The starting design is a nanobody, modelled with its three CDR loops against the strands and neighbouring loops of a WYL domain-containing protein from Crateriforma. Structure prediction supplies every pose and binding verdict here, and none has been measured.

Target sequence: MTERELKRMRSLLMKASDPDRYAARIQYIDADGKVTDRIISPIRMTTPTTVRALCLQREEVRQFRLASIRTIELVPAHEVTMGRESEW

Starting nanobody: EVQLVESGGGTVQPGGSLRLSCEVSGTGFRLITVGWDRQAPGKQRELVATISSFGRIRYADSVKGRFAISRDKDKNTVYLEMNNLKPEDTAVYYCDVKGVDLTGENTFRSWGQGTQVTVSS

Predicted starting complex, target first:
């Protein structure tokens, strides 16, 4: 990951940290090497390369490694579709 | 610190309706979920309904189709509309908050003091 890519990613995470305006949709490589789709609400950068964020699907706070984020996209908060009632 | 104020409990006949309210206030945290637990005499506390900070809603199977949870962000209040109430819904209902501090390091769970709901003929 280049310094320019890292700087861009930090900028997007900072914008997504305002939960009234945005969330971030990411493709994330988990510990098992699987690519997963996540919607996150960033709370705080813990290091220059890691961020603590609320994972909206899991309803849990987790630490995310920026090097494991393959794609990142801002989503306006009002467009976050978490579903109404869970369909199960 | 989080503060929770519950209201809206009472006594109704079977088939009646009630609306519970939970006002969530305080600073220094982000909400993860807000919802309602209930505990009937001699029974374990059970989760009834939750709504997440971004609007995901979940219900216990026993209340689906009868209860509706909602949130008014402007008033920092979560509501539980309880319709078609049955004697088995009789319990103390607790507002149930999951949150995290602003560093993201410390999650917490907090409950209100509870409000009694009694369904009897």

Residues are numbered sequentially along each chain, without an antibody numbering scheme. In CDR1, the binder's R30 rests against target P19 and hydrogen-bonds to S41 and the P42 backbone, while I32 and T33 lie against target E59. In CDR2, F54 nestles among mostly nonpolar target residues and R58 forms a salt bridge with E59. In CDR3, V100 and T107 meet target V61.

Each trial makes its swaps in the binder and is compared with the running best, initially this design.

## Trial 1

Q: Would you expect T33→N/R56→L to make this a better or a worse binder?

A: Neither; predicted binding stays comparable. In CDR1, N33 hydrogen-bonds to target E59, where threonine only rested against it. In CDR2, leucine gives up R56's hydrogen bond to the target's Q57 backbone and leans on target T81. Binder K73 also loses its salt bridge with target D20. Gains and losses may cancel, and the starting design remains the running best.

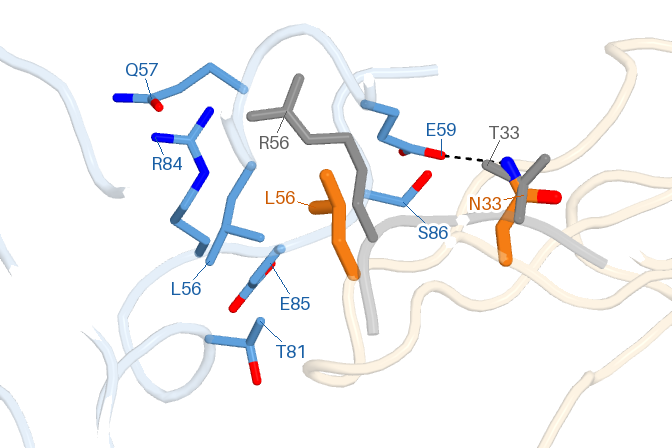
T33→N/R56→L near target Q57, E59 and T81, with old side chains gray, new ones orange and target residues blue. Dashes in these pictures mark polar contacts in a single prediction; the discussion ignores those that don't recur across predictions.

## Trial 2

Q: If I32→T/G104→N were adopted, would it be worth keeping?

A: No, predicted binding declines sharply. Binder I32 lay against target L54 and E59, and G104 in CDR3 skimmed I43, R52 and V61. The variant has no reliable pose, so its contacts are unknown. Threonine may be too small and polar for the spot, or asparagine may crowd a loop that needs glycine.

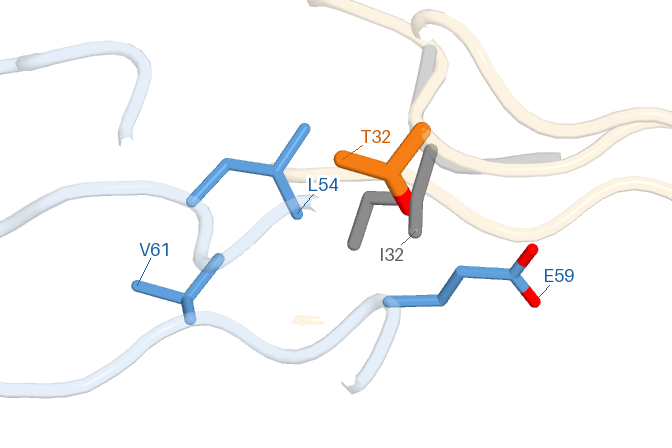
I32→T near target L54, E59 and V61, with the variant laid onto the earlier pose.

## Trial 3

Q: Can you tell me if R56→M/D101→I compromises binding?

A: Yes, severely, in the prediction. Methionine cannot make R56's hydrogen bond to the target's Q57 backbone, and in CDR3, I101 loses aspartate's faint contact with target I43. The pose shifts: the backbones of binder G104 and E105 bond to target R44 and R52, while the K73 salt bridge goes. New hydrogen bonds evidently need not mean a better design.

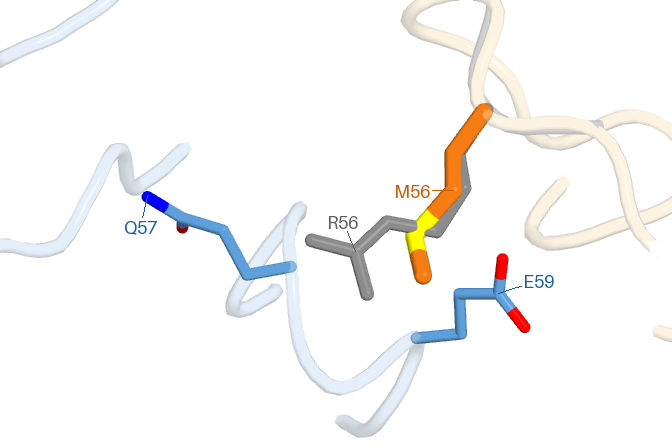
R56→M near target Q57 and E59, with the old binder laid onto the new pose.

## Trial 4

Q: Is I32→T/Y59→L likely to give a better or a worse binder?

A: A much worse one, as modelled. Again no dependable pose emerges. Binder Y59 in CDR2 had no stable contact to lose, though it could support the fold. The swap shared with trial 2 is I32→T, which suggests, without isolating it, that target L54 needs isoleucine's nonpolar bulk beside it.

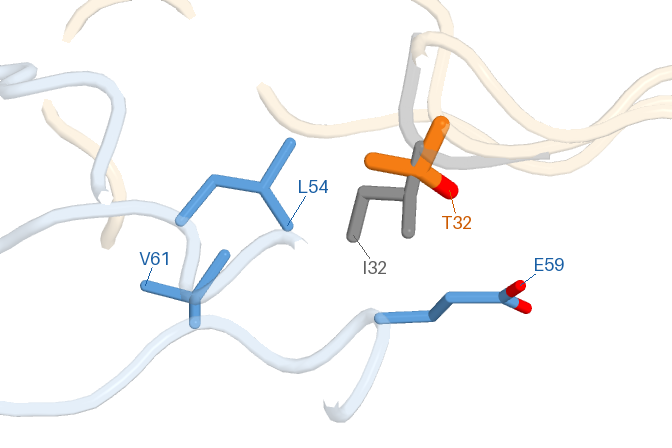
I32→T near target L54, E59 and V61.

## Trial 5

Q: Would T33→E/L102→H be worth keeping for binding?

A: No, computed binding falls steeply. Binder E33 loses threonine's contact with target E59, plausibly because the two negative charges repel. In CDR3, H102 only brushes target I43 and R44, as leucine did. Binder R30 gains a bond to the target's S17 backbone, but F54 slips off target A23 and V80, and R56 lets go of Q57.

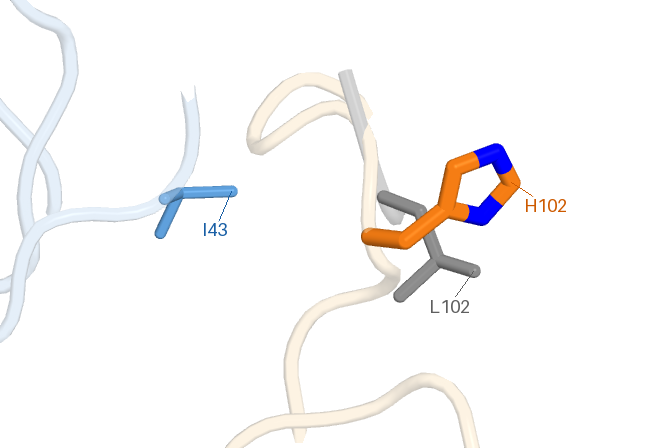
L102→H near target I43.

## Trial 6

Q: Does S52→G/R56→L compromise binding?

A: It doesn't; it is predicted to strengthen it, and this becomes the running best. In CDR2, G52 drops serine's slight contact with target E59. Binder L56 trades the Q57 hydrogen bond for light contact with the target's L56, E59, T81 and R84, and the K73 salt bridge disappears. These contacts do not explain the gain, though glycine might let the loop settle more comfortably.

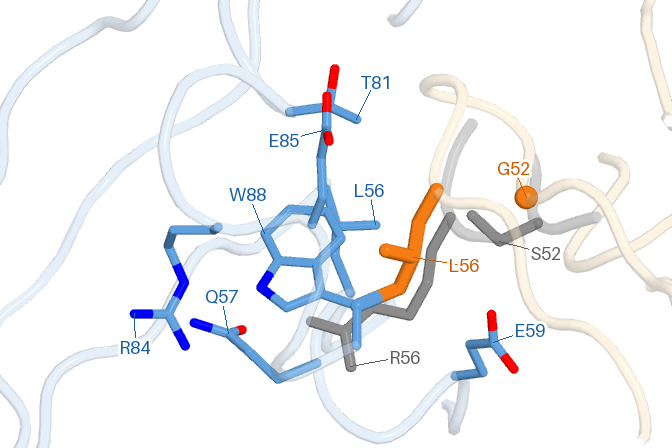
S52→G/R56→L near target L56, Q57, E59, T81 and R84.

## Trial 7

Q: How would you assess L56→R/T103→S: better or worse?

A: Neither; modelled binding is about the same. Arginine restores the bond to the target's Q57 backbone. In CDR3, S103 grazes target I43, R44 and R52 as threonine did, and binder E105 settles against R52. Position 56 seems to accept either leucine or arginine, hinting that G52 mattered in trial 6. The running best keeps leucine.

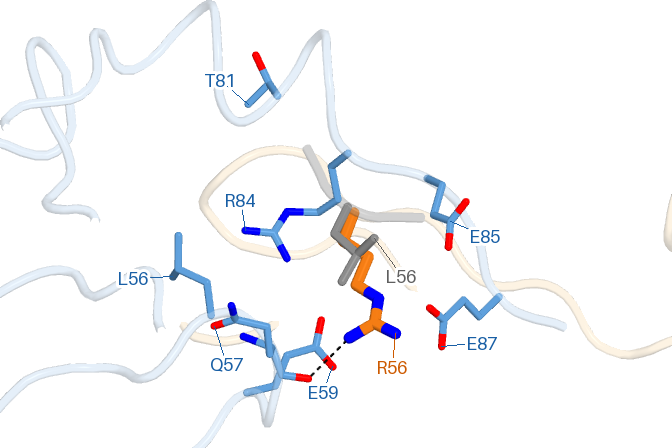
L56→R near target L56, Q57, E59 and T81.

## Trial 8

Q: If R58→V/T103→D were adopted, would binding benefit?

A: No, it is predicted to decline greatly. In the running best, R58 pairs with target E59, bonds to the Q57 backbone and lies against W88. Short, uncharged valine does none of this. Binder D103 moves against target R44 and bonds to it through its own backbone, and the K73 salt bridge returns, but these apparently cannot compensate.

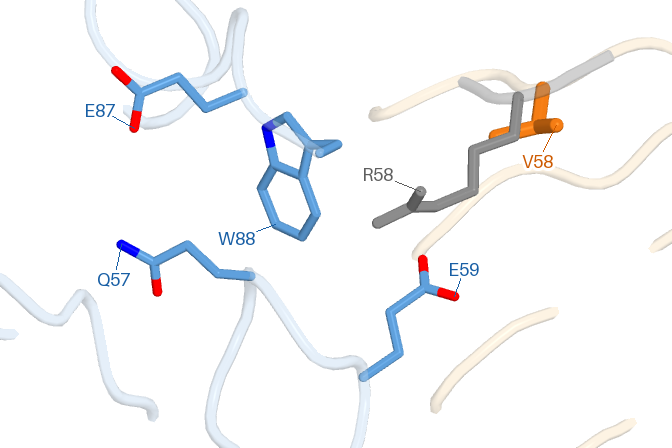
R58→V near target Q57, E59 and W88.

## Trial 9

Q: Can you tell me whether G55→S/R58→Y compromises binding?

A: Yes, predicted binding is weaker. In CDR2, S55 loses glycine's slight contact with target T81, and Y58 keeps none of arginine's contacts with target Q57, E59 and W88. Together with trial 8, this suggests that the site wants a long, positive side chain, for which aromatic bulk is no substitute.

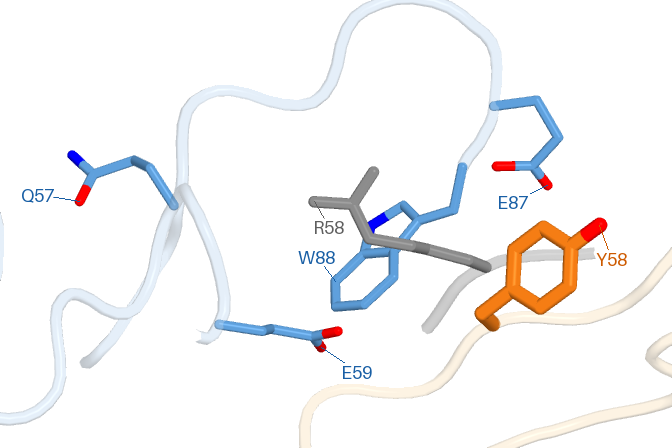
R58→Y near target Q57, E59 and W88.

## Trial 10

Q: Would G55→Q/L102→W turn this into a better or a worse binder?

A: Neither; computed binding stays comparable, and the running best stands. Binder Q55 finds no lasting partner, and W102 skims target I43 and R44 much as leucine did. The binder's L56 closes on the target's L56, while R30 loses its bond to the target's P42 backbone. Both swapped positions seem peripheral enough to accommodate these larger side chains.

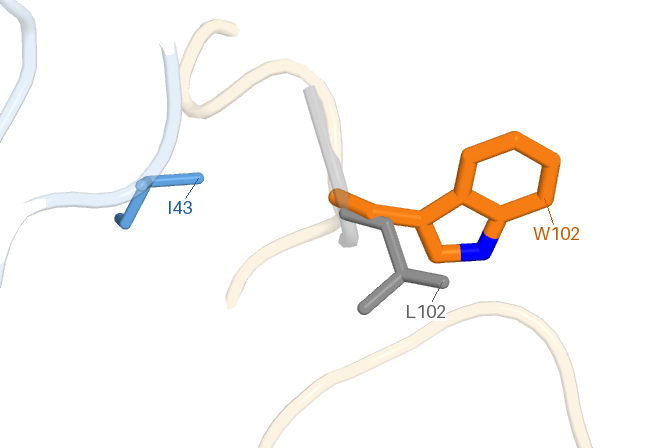
L102→W near target I43.

## Trial 11

Q: Would L102→R/E105→H be worth adopting?

A: No, predicted binding drops heavily. In CDR3, R102 keeps only a faint contact with target I43, and H105 stays loosely beside target R52. Binder T107 comes off target V61. Adding a positive charge and removing a negative one near the target's R44 and R52 probably makes the loop a poorer electrostatic match.

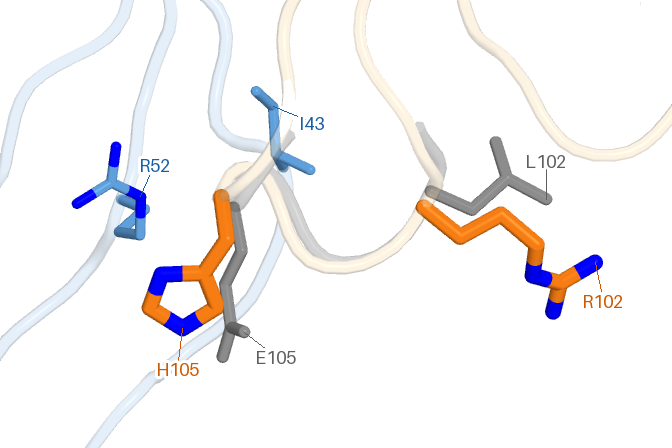
L102→R/E105→H near target I43 and R52.

## Trial 12

Q: Does T33→N/K98→R undermine binding?

A: It doesn't; modelled binding strengthens, and this is the new running best. Binder N33 keeps threonine's close contact with target E59 and adds a hydrogen bond, which its amide is well suited to donate. In CDR3, R98 loses lysine's bond to the E59 backbone but keeps a positive charge nearby. T33→N was also in the neutral trial 1, so the gain may depend on R98 or the reshaped CDR2.

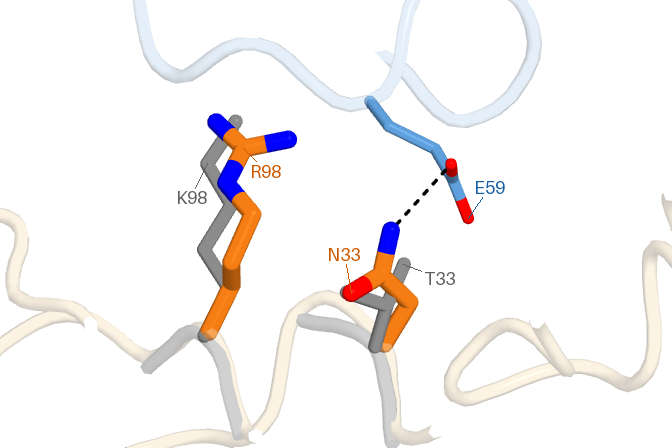
T33→N/K98→R near target E59.

## Trial 13

Q: Do you expect a better or a worse binder from G99→A/T107→E?

A: Neither; the prediction hardly moves. In CDR3, position 99 has no regular target contact with either residue. Binder E107 stays against target V61 and adds a hydrogen bond to its backbone, while V100 loses contact with target I43. The exchange looks even, and the running best is unchanged.

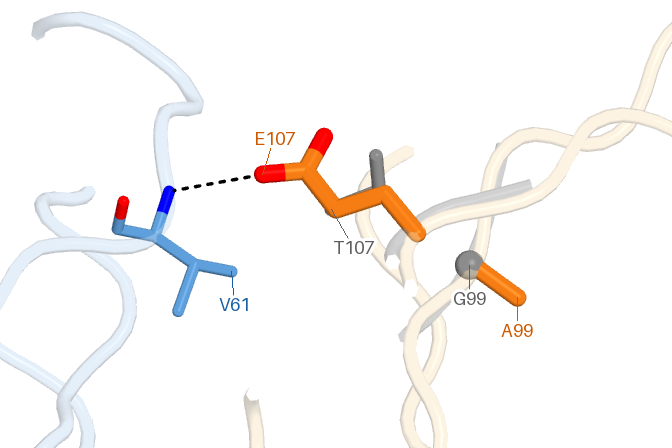
G99→A/T107→E near target V61.

## Trial 14

Q: If N33→S/I57→T were adopted, would it be worth keeping?

A: No, computed binding declines. Serine only brushes target E59, probably being too short to hold asparagine's hydrogen bond. In CDR2, T57 loses isoleucine's light contact with target E85 and S86. Binder R58 draws closer to E59, apparently without making up the difference.

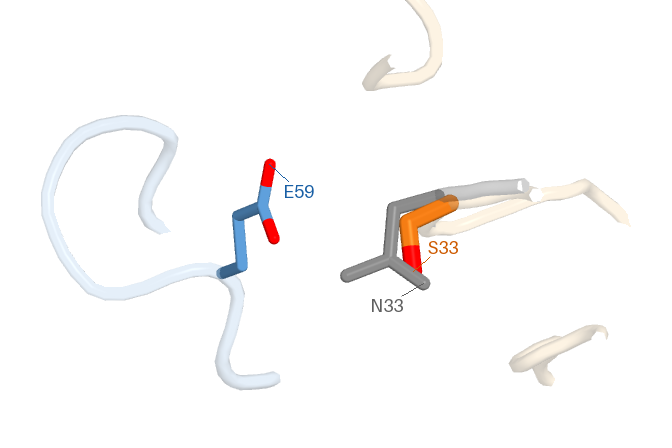
N33→S near target E59.

## Trial 15

Q: Can you tell me if S53→R/L102→Y compromises binding?

A: Yes, it is predicted to be badly compromised. In CDR2, S53 lay lightly by target L54 and L56, whereas arginine reaches P19 and forms a salt bridge with D20. Binder Y102 skims target I43 and R44 as leucine did. Binder R30 gains contacts with target S17 and I43, and T107 leaves V61. These contacts do not account for so large a drop.

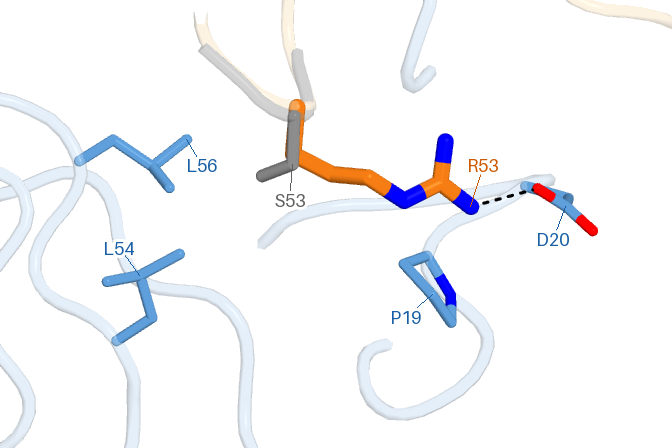
S53→R near target P19, D20, L54 and L56.

## Trial 16

Q: Is the binder likely to be better or worse with L31→I/S53→W?

A: Neither; predicted binding is comparable, and the running best stays. In CDR1, I31 loses leucine's faint contact with target L54. Binder W53 hydrogen-bonds to the target's P19 backbone, and T107 again leaves V61. Tryptophan is tolerated here, so bulk at position 53 is unlikely to explain trial 15 by itself.

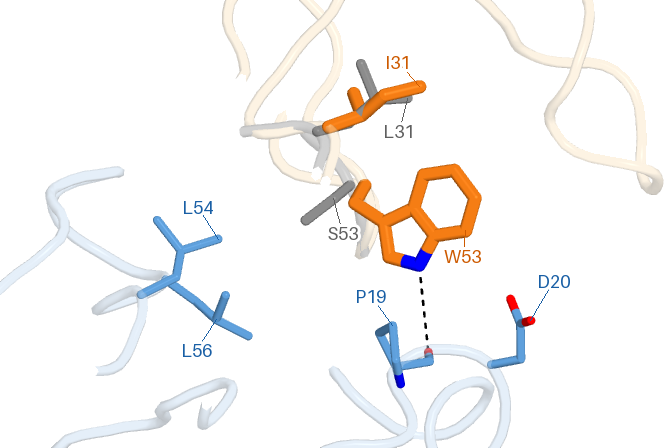
L31→I/S53→W near target P19, D20, L54 and L56.

## Trial 17

Q: Would R30→F/V100→L be worth keeping for binding?

A: No, predicted binding falls sharply, and no trustworthy pose remains. Phenylalanine cannot supply R30's hydrogen bonds to target S41 and the P42 backbone. Leucine may fit poorly where the compact V100 sat against target I43 and V61. Either swap could be responsible.

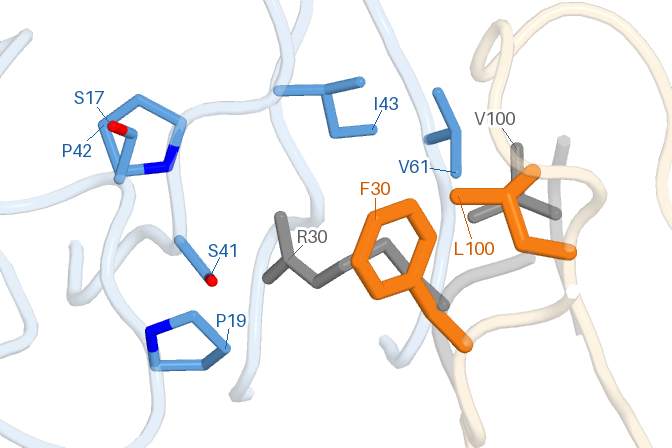
R30→F/V100→L near target P19, S41, P42, I43 and V61.

## What the target wants

The overall best comes from trial 12 and carries T33→N/S52→G/R56→L/K98→R. It is predicted to bind far better than the starting design, with a confidently modelled interface.

Final sequence: EVQLVESGGGTVQPGGSLRLSCEVSGTGFRLINVGWDRQAPGKQRELVATIGSFGLIRYADSVKGRFAISRDKDKNTVYLEMNNLKPEDTAVYYCDVRGVDLTGENTFRSWGQGTQVTVSS

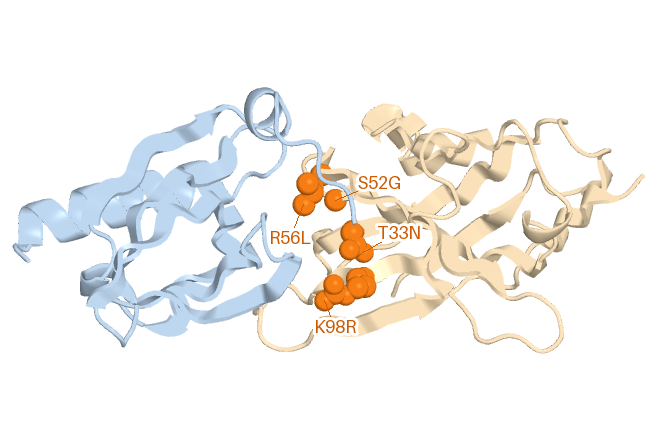
The final complex, with the target pale blue, the binder pale orange and side chains that differ from the start as orange spheres.

The predictions favor surrounding target E59 with complementary binder side chains: asparagine at 33 for a hydrogen bond, arginine at 58 for a salt bridge and contact with W88, and isoleucine at 32, which also covers target L54. Glycine at 52 and arginine at 98 accompany the gains, though neither is tested alone, and position 56 appears to accept leucine or arginine.

On the neighbouring surface, the models favor keeping binder R30 bonded to target S41 and P42, and a compact, nonpolar V100 against target I43 and V61. Binder F54, never swapped, sets its aromatic ring among target P19, Y22, A23, S41, L56, A77 and V80. In the final model, the backbones of binder T103 and G104 bond to target R44 and R52, and the acidic E105 pairs with R44. In the binder's framework, L47 meets target W88 and K64 pairs with E87.

Because swaps come in pairs, the cautions are inferences. The predictions disfavor threonine at binder position 32, an acidic or very short residue at 33, loss of arginine at 30 or 58, and a more positive CDR3 facing target R44 and R52. They also give little reason to chase an extra hydrogen bond or salt bridge at the expense of the contacts already in place.